The target was a GRAM domain-containing protein from Paenibacillus.

Target sequence: MGINLNNQVFRYEGQVNYVKNFKEQSTGKLQITEDYLLFESYKVTMNQETFRIKLDEIQKIEKQKSFYIIPDKLKIYLKNNKEYVITTWDQEKIYKTLNRIK

Starting minibinder sequence: NIIKEIIKILKTIVEILKKYVKKEEEEEDEDEKGKAAKAVNGLEIAVNILEEKVDEGEEDEDFLFMLYNVLNLFILFILTFFPSN

Predicted starting complex, target first:
Amino acid sequence: MGINLNNQVFRYEGQVNYVKNFKEQSTGKLQITEDYLLFESYKVTMNQETFRIKLDEIQKIEKQKSFYIIPDKLKIYLKNNKEYVITTWDQEKIYKTLNRIK
Amino acid sequence: NIIKEIIKILKTIVEILKKYVKKEEEEEDEDEKGKAAKAVNGLEIAVNILEEKVDEGEEDEDFLFMLYNVLNLFILFILTFFPSN
């Protein structure tokens, strides 16, 4: 899915892993605008994934830790009970960005 | 054992990263200063957990998923802290 970003103001941009399930992760770019959270995996990855989430569809965002110590996971819960899990080395910044806007 | 060799490589990478992030901390601003060092510390702990499970013979399916997750975190570390200019 191609999203026109030429006129978008990015509140965050960085690299994350999208965790589709315990067997499938893809690395890509996460972008947060005023209206959307956008993920696009790098084209060289085996698991090519793209998704877009309207920020007003997010119900809550939960911070989690890998191995009980690494604060890397964000679970994004949508109002329709869908969930998205990403891992990032920038958890707090993304968390604050999403809570500030949504 | 191939898994043991992988863990040795990961421990070596951690030590290299520790030296690199320690050098960067001496020269960078305060807001970004601790992120890479904290990430390397977390990676070291994760690798040590994996090593303990190998030493205890707990190389089951859950271990393989943990190893997969750790490898993805290493890759993400490189992309996050060593981006192309």

All structures and outcomes described here were computed, by predicting each complex and assessing its interface, and none was measured.

The first step combined I45→E, Y68→R, L73→P and T80→V in the binder, and was predicted to compromise affinity severely. In the starting design, I45 lay against target I69, Y68 hydrogen-bonded to the backbone of target Q25, and both L73 and T80 touched target W89. The variant could not be placed reliably on the target. Proline lacks the amide hydrogen that a helix needs, so L73→P may have distorted the binder's third helix, although the new charges could also have contributed. The starting design remained the incumbent, the best design so far and the basis for the next changes.

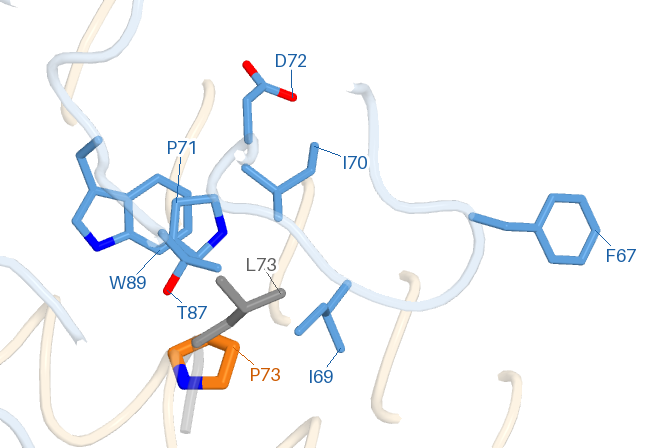
Binder change L73→P near target F67, D72 and W89, with the old side chain in gray, the new one in orange and target residues in blue. Dashes in these pictures mark polar contacts in a single prediction; a bond that most other predictions lack is treated as absent in the text.

For the G42→R, L43→V, N72→S and F77→L variant, predicted affinity declined sharply. Binder L43 and F77 had rested on target W89, while N72 had met target Q25 and made a backbone hydrogen bond to target N17. No dependable arrangement emerged after the changes. Smaller side chains may have left the tryptophan poorly covered, or arginine may have been too large where binder G42 had grazed target I70. The incumbent was kept.

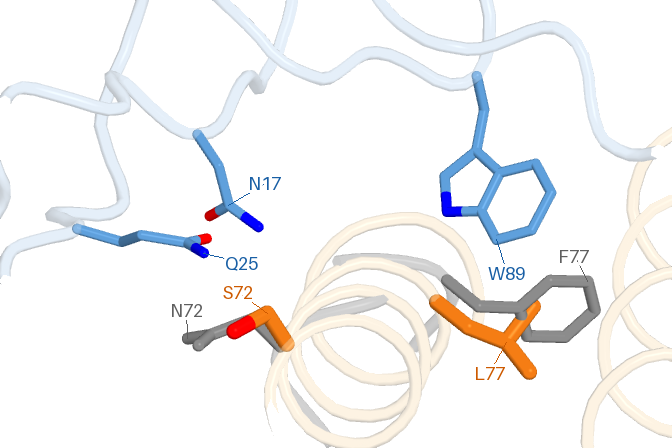
Binder changes N72→S and F77→L with target N17, Q25 and W89.

When L76→M and F77→L were made together, recognition of the target was expected to deteriorate greatly. Binder L76 had spanned target Q15, V16 and N17 on one side and T88 and W89 on the other. Methionine kept the hydrophobic character but gave up leucine's branched shape, and F77→L again removed an aromatic neighbour of target W89. The variant had no convincing bound position and was dropped, suggesting that hydrophobicity alone was insufficient at one or both sites.

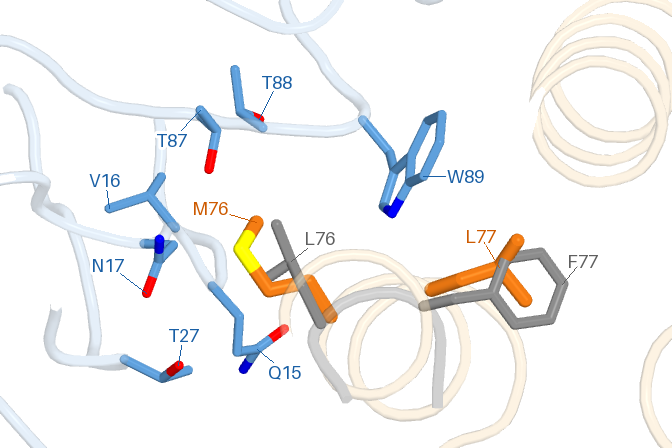
Binder changes L76→M and F77→L beside target Q15, V16, N17 and W89.

Modelled binding after A39→V and L76→R deteriorated markedly, and the incumbent stood. Both original binder residues had touched target W89. Valine added bulk where alanine had fitted closely, and arginine brought a charge into the site occupied by leucine. Crowding or the cost of burying that charge could account for the result, but the new complex was too uncertain to distinguish them.

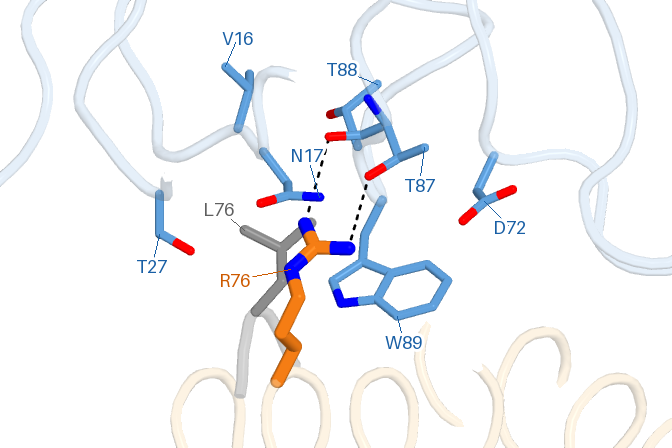
Binder change L76→R among target V16, N17, T87, T88 and W89.

In the L43→K, N72→S, L73→F and L76→K variant, the binder's computed hold on the target was far weaker. All the replaced leucines had contacted target W89, and no trustworthy placement was found without them. Lysine's charged tip prefers water, so it probably suited this surface poorly, although its effect could not be separated from those of the serine and phenylalanine. None of the changes was retained.

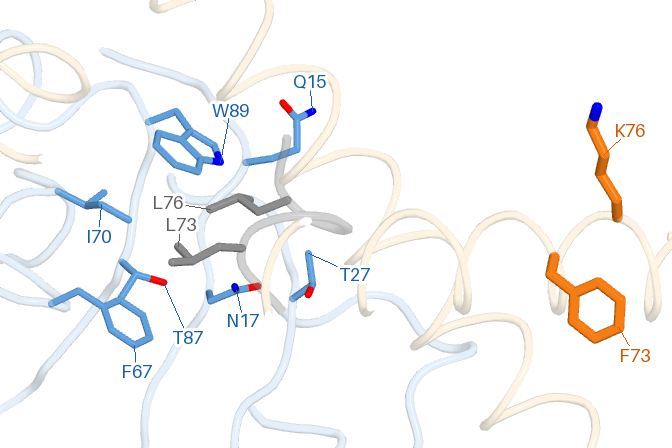
Binder changes L76→K and L73→F, overlaid on the earlier design's pose, with target N17, F67, T87 and W89.

The K35→T and L79→V changes were predicted to leave affinity about the same. Binder K35 had formed a salt bridge with target D90, whereas threonine only brushed target W89. Binder V79 kept the contact with target T27 and added Q15, while binder L73 lost its backbone hydrogen bond to target W89. Either the lost polar interactions mattered little or the new packing offset them. With no clear gain, the incumbent stayed.

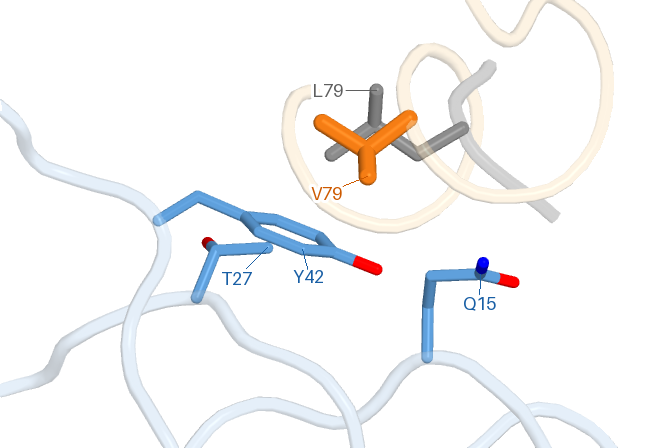
Binder change L79→V beside target Q15, T27 and Y42.

For the N69→D and L79→F variant, predicted affinity improved. Binder D69 preserved asparagine's hydrogen bond to target Q25, and its negative charge added a salt bridge to target K73. Binder F79 extended beyond target T27 to reach Y42 and V44, placing a broad ring against aromatic and aliphatic side chains. Elsewhere, binder L76 gained target T87, F77 lost target W89, and L73 lost its contact with target D72 and its backbone bond to W89. Charge pairing and wider nonpolar contact were both plausible sources of the gain, and both changes passed into the new incumbent.

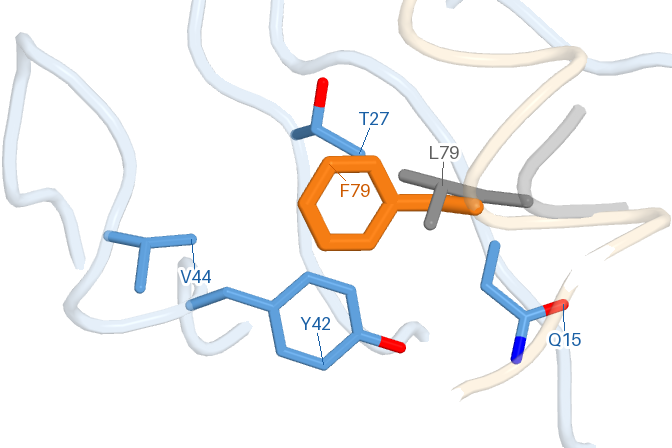
Binder change L79→F with target Q15, T27, Y42 and V44.

With K23→E, K33→R, D60→G and D69→E, recognition was expected to continue essentially unaltered. Binder positions 23, 33 and 60 had no persistent contact with the target before or after. The longer E69 kept the links to target Q25 and K73, added a hydrogen bond to target S66 and touched F67, but it also approached the negative charge of target D72. Repulsion may have cancelled the benefit of the added contacts. The incumbent, with D69, was retained.

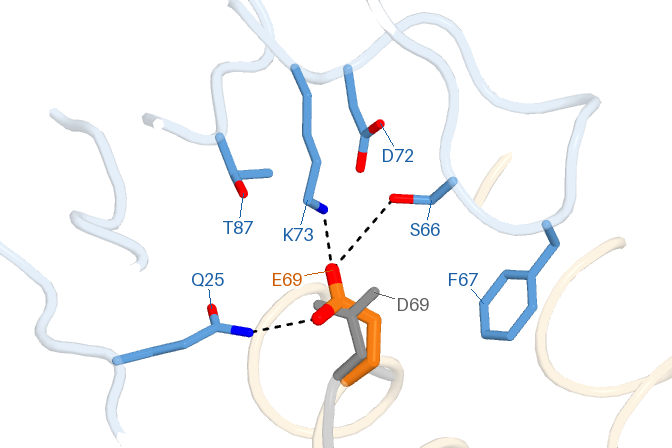
Binder change D69→E among target Q25, S66, F67, D72 and K73.

Predicted binding after D69→E and L73→W deteriorated. Binder E69 again paired with target K73 while lying close to target D72. Where binder L73 had touched only target W89, tryptophan also met target I70 and hydrogen-bonded to D72. Since glutamate had been tolerated in the preceding step, the bulky tryptophan was the likelier cause, although its added contacts did not themselves explain a loss. Neither change was adopted.

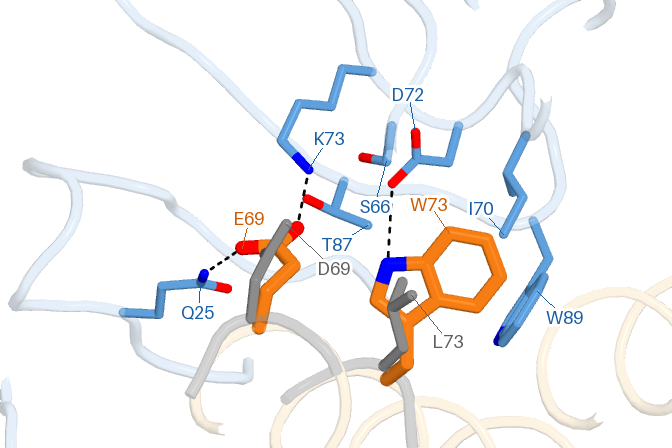
Binder changes L73→W and D69→E near target Q25, I70, D72, K73 and W89.

In the N72→K and L76→M variant, the modelled hold on the target was much weaker, and the incumbent was unchanged. Binder N72 and L76, a helical turn apart, had both engaged target N17, with the leucine also reaching target T87, T88 and W89. No reliable complex was obtained with the longer, more flexible replacements. Methionine at binder position 76 had now accompanied two large losses, which suggested a need for leucine's shape without isolating it.

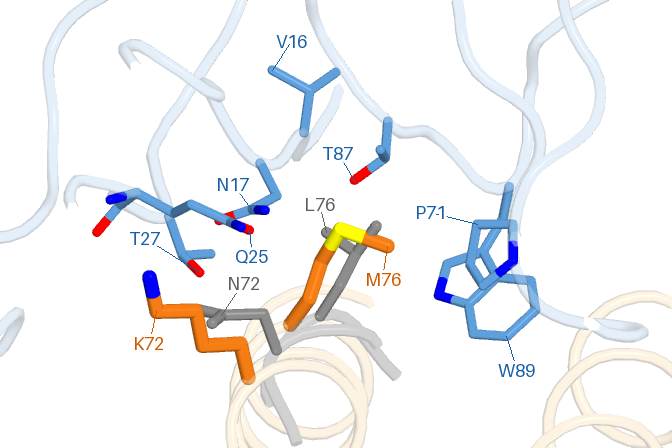
Binder changes L76→M and N72→K with target V16, N17, Q25 and W89.

Together, Y68→Q, D69→Q, L73→Y and F79→Y were predicted to compromise affinity heavily. Binder Y68 had lain along target K23 and Q25 and hydrogen-bonded to their backbone, but glutamine scarcely reached them. The neutral binder Q69 lost the salt bridge to target K73 and the hydrogen bond to Q25. Binder Y79 exchanged target V44 for Q15, and binder N72 lost its backbone bond to target N17. New hydrogen bonds, including those from binder Y73 to target S66 and D72, apparently could not compensate, and the variant was set aside.

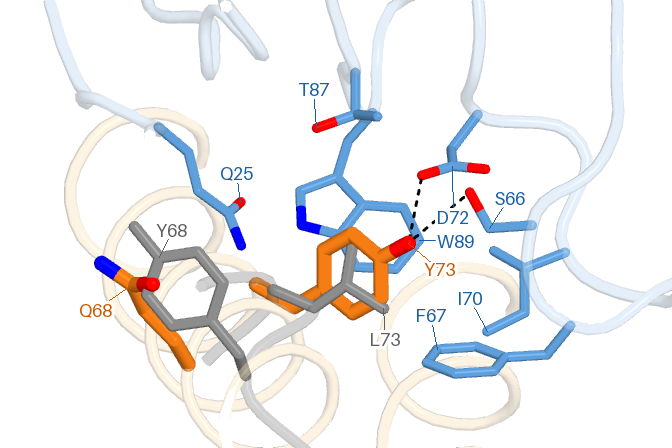
Binder changes L73→Y and Y68→Q with target Q25, S66, F67, D72 and W89.

For the K35→Y, A39→I, N72→L and T80→L variant, computed affinity fell steeply. Binder K35, A39 and T80 had all bordered target W89, with K35 also pairing with target D90. Bulkier replacements may have crowded the tryptophan, while N72→L removed a polar side chain beside target Q25. The bound geometry was too doubtful to confirm either idea, and the incumbent remained.

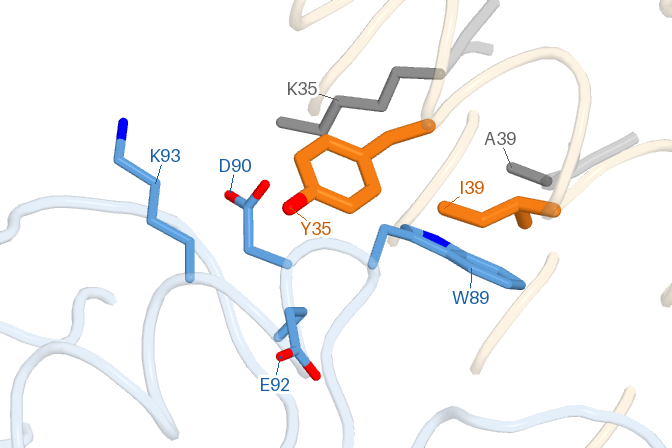
Binder changes K35→Y and A39→I, overlaid on the earlier design's pose, near target W89, D90, E92 and K93.

Once K35→R and L76→F were made, recognition was expected to deteriorate severely. Binder R35 maintained the salt bridge to target D90, though it no longer touched W89. Binder F76 kept all of leucine's partners and added target P71. Farther away, however, binder L43 left target W89, A46 moved from target F67 to target Y68, and the binder's own Y68 lost its bond to the backbone of target Q25. The larger ring may have displaced the binder, gaining locally at the expense of the overall fit. Both changes were discarded.

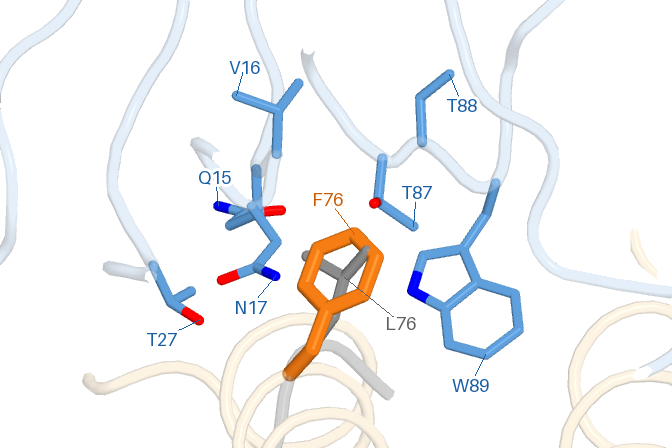
Binder change L76→F among target Q15, V16, N17, T87, T88 and W89.

Modelled binding after G42→T, D62→E, F65→E and L73→H improved. Binder T42 settled against target I70 and W89, where glycine had hardly made contact. Binder H73 kept target W89, added F67 and T87, and hydrogen-bonded to target D72. Tryptophan and tyrosine had also bonded to that aspartate in poorer variants, so any advantage of histidine probably lay in doing so with a smaller ring. Binder E62 only skimmed target Y68, and E65 kept target F22 while losing K23.

Neighbouring contacts shifted as well. Binder M66 gained target Y68, D69 gained target F67 and F77 regained target W89, while L43 drew away from target W89 and L76 from target T88. No single change could be credited, and all four entered the new incumbent.

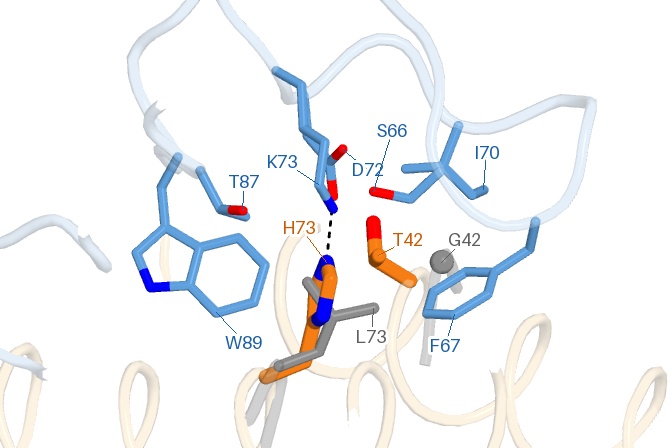
Binder changes L73→H and G42→T with target F67, I70, D72, T87 and W89.

In the D69→E, N72→E, F77→L and F79→D variant, the predicted hold on the target was far weaker, with no well-defined complex. Binder F79 had covered target T27, Y42 and V44, a patch ill suited to a small, charged aspartate, and F77 had leaned on target W89. Glutamate at binder position 72 also placed another acid a turn from position 69. Lost aromatic packing and accumulated negative charge were both reasonable explanations. The incumbent was kept.

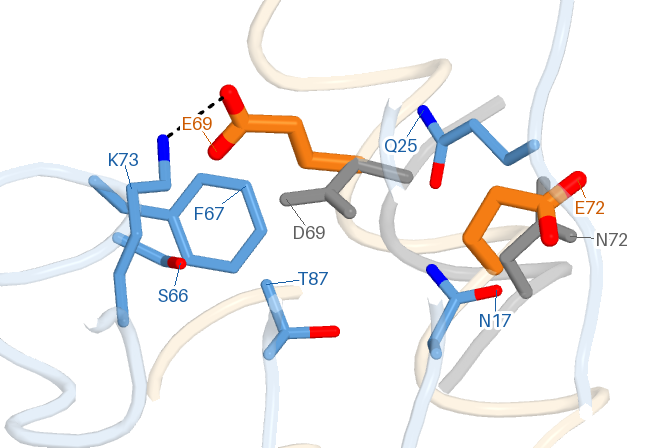
Binder changes D69→E and N72→E near target N17, Q25, F67 and K73.

The L43→V, E65→L, M66→A and F77→Y changes were predicted to compromise affinity, and were not carried forward. Binder position 43 remained at the fringe of target W89, position 65 still met target F22, and Y77 still rested on target W89. The visible loss was at binder position 66, where methionine had spanned target F67 and Y68 but alanine reached only F67. Reduced coverage of these rings was a likely contributor, though it was not tested alone.

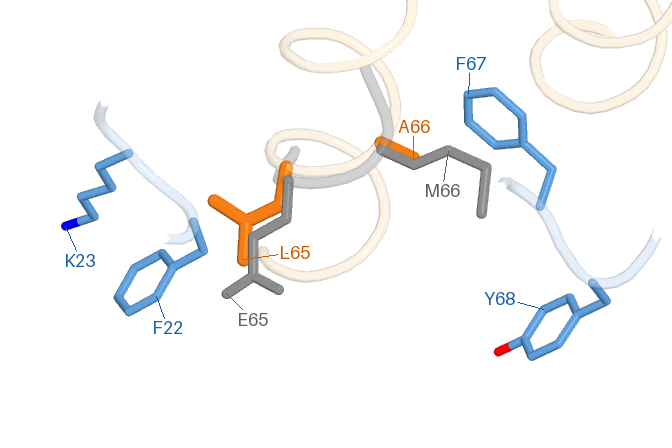
Binder changes M66→A and E65→L beside target F22, K23, F67 and Y68.

For the A46→N, E62→V, E65→L and F77→V variant, computed affinity declined greatly, and the binder could not be positioned with confidence. Binder A46 had sat against target F67, where a larger, polar asparagine might fit badly, and valine offered target W89 much less surface than binder F77 had. The replaced glutamates had lain by target Y68 and F22, and their share in the loss was unresolved. The incumbent stood.

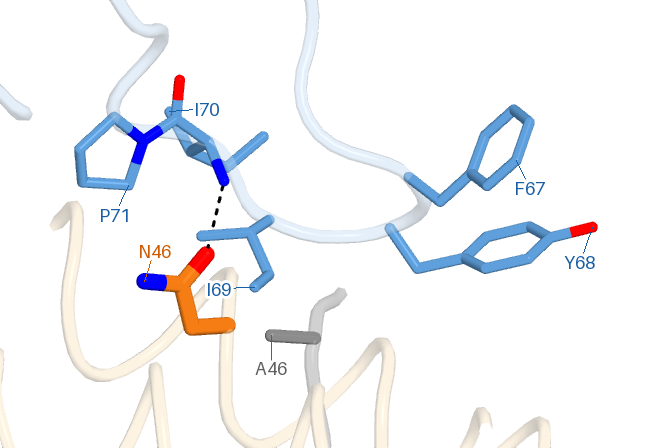
Binder change A46→N near target F67, Y68, I69 and I70.

The best design overall carried N69→D and L79→F together with G42→T, D62→E, F65→E and L73→H. Its interface was confidently modelled, and its predicted binding was far better than that of the starting design.

Final sequence: NIIKEIIKILKTIVEILKKYVKKEEEEEDEDEKGKAAKAVNTLEIAVNILEEKVDEGEEDEEFLEMLYDVLNHFILFIFTFFPSN

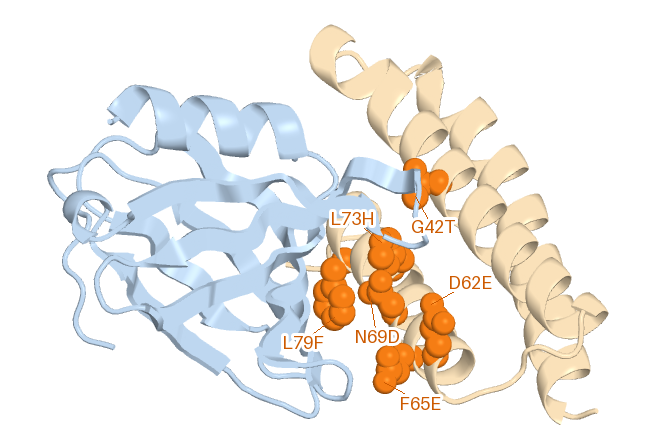
The whole final complex, with the target in pale blue, the binder in pale orange and the side chains that differ from the start as orange spheres.

The predictions favored a binder whose second and third helices fitted closely around target W89 and F67. Binder A39, T42, F77, T80 and F81 surrounded the tryptophan, while A46, I49, M66 and V70 met the phenylalanine. The preferred side chains were small at binder positions 39 and 46, modest in size at 42, long and nonpolar at 66, and aromatic at 77. Leucine was favored at binder position 76, between the target's Q15 to N17 strand and W89, and phenylalanine at 79, against target T27, Y42 and V44.

The favored polar contacts joined binder Y68 to the backbone of target K23 and Q25, an acid at binder position 69 to target Q25 and K73, the backbone of binder N72 to target N17, and the compact binder H73 to target D72. The salt bridge from binder K35 appeared more dispensable.

The predictions disfavored variants that replaced binder L76 or N72, put proline or a larger aromatic ring at 73, removed the ring at 68 or 77, or introduced charge at 43, 76 or 79. Because the changes came in groups, these preferences remained inferences, but they pointed toward side chains that added contact while preserving the fit of the rest of the interface.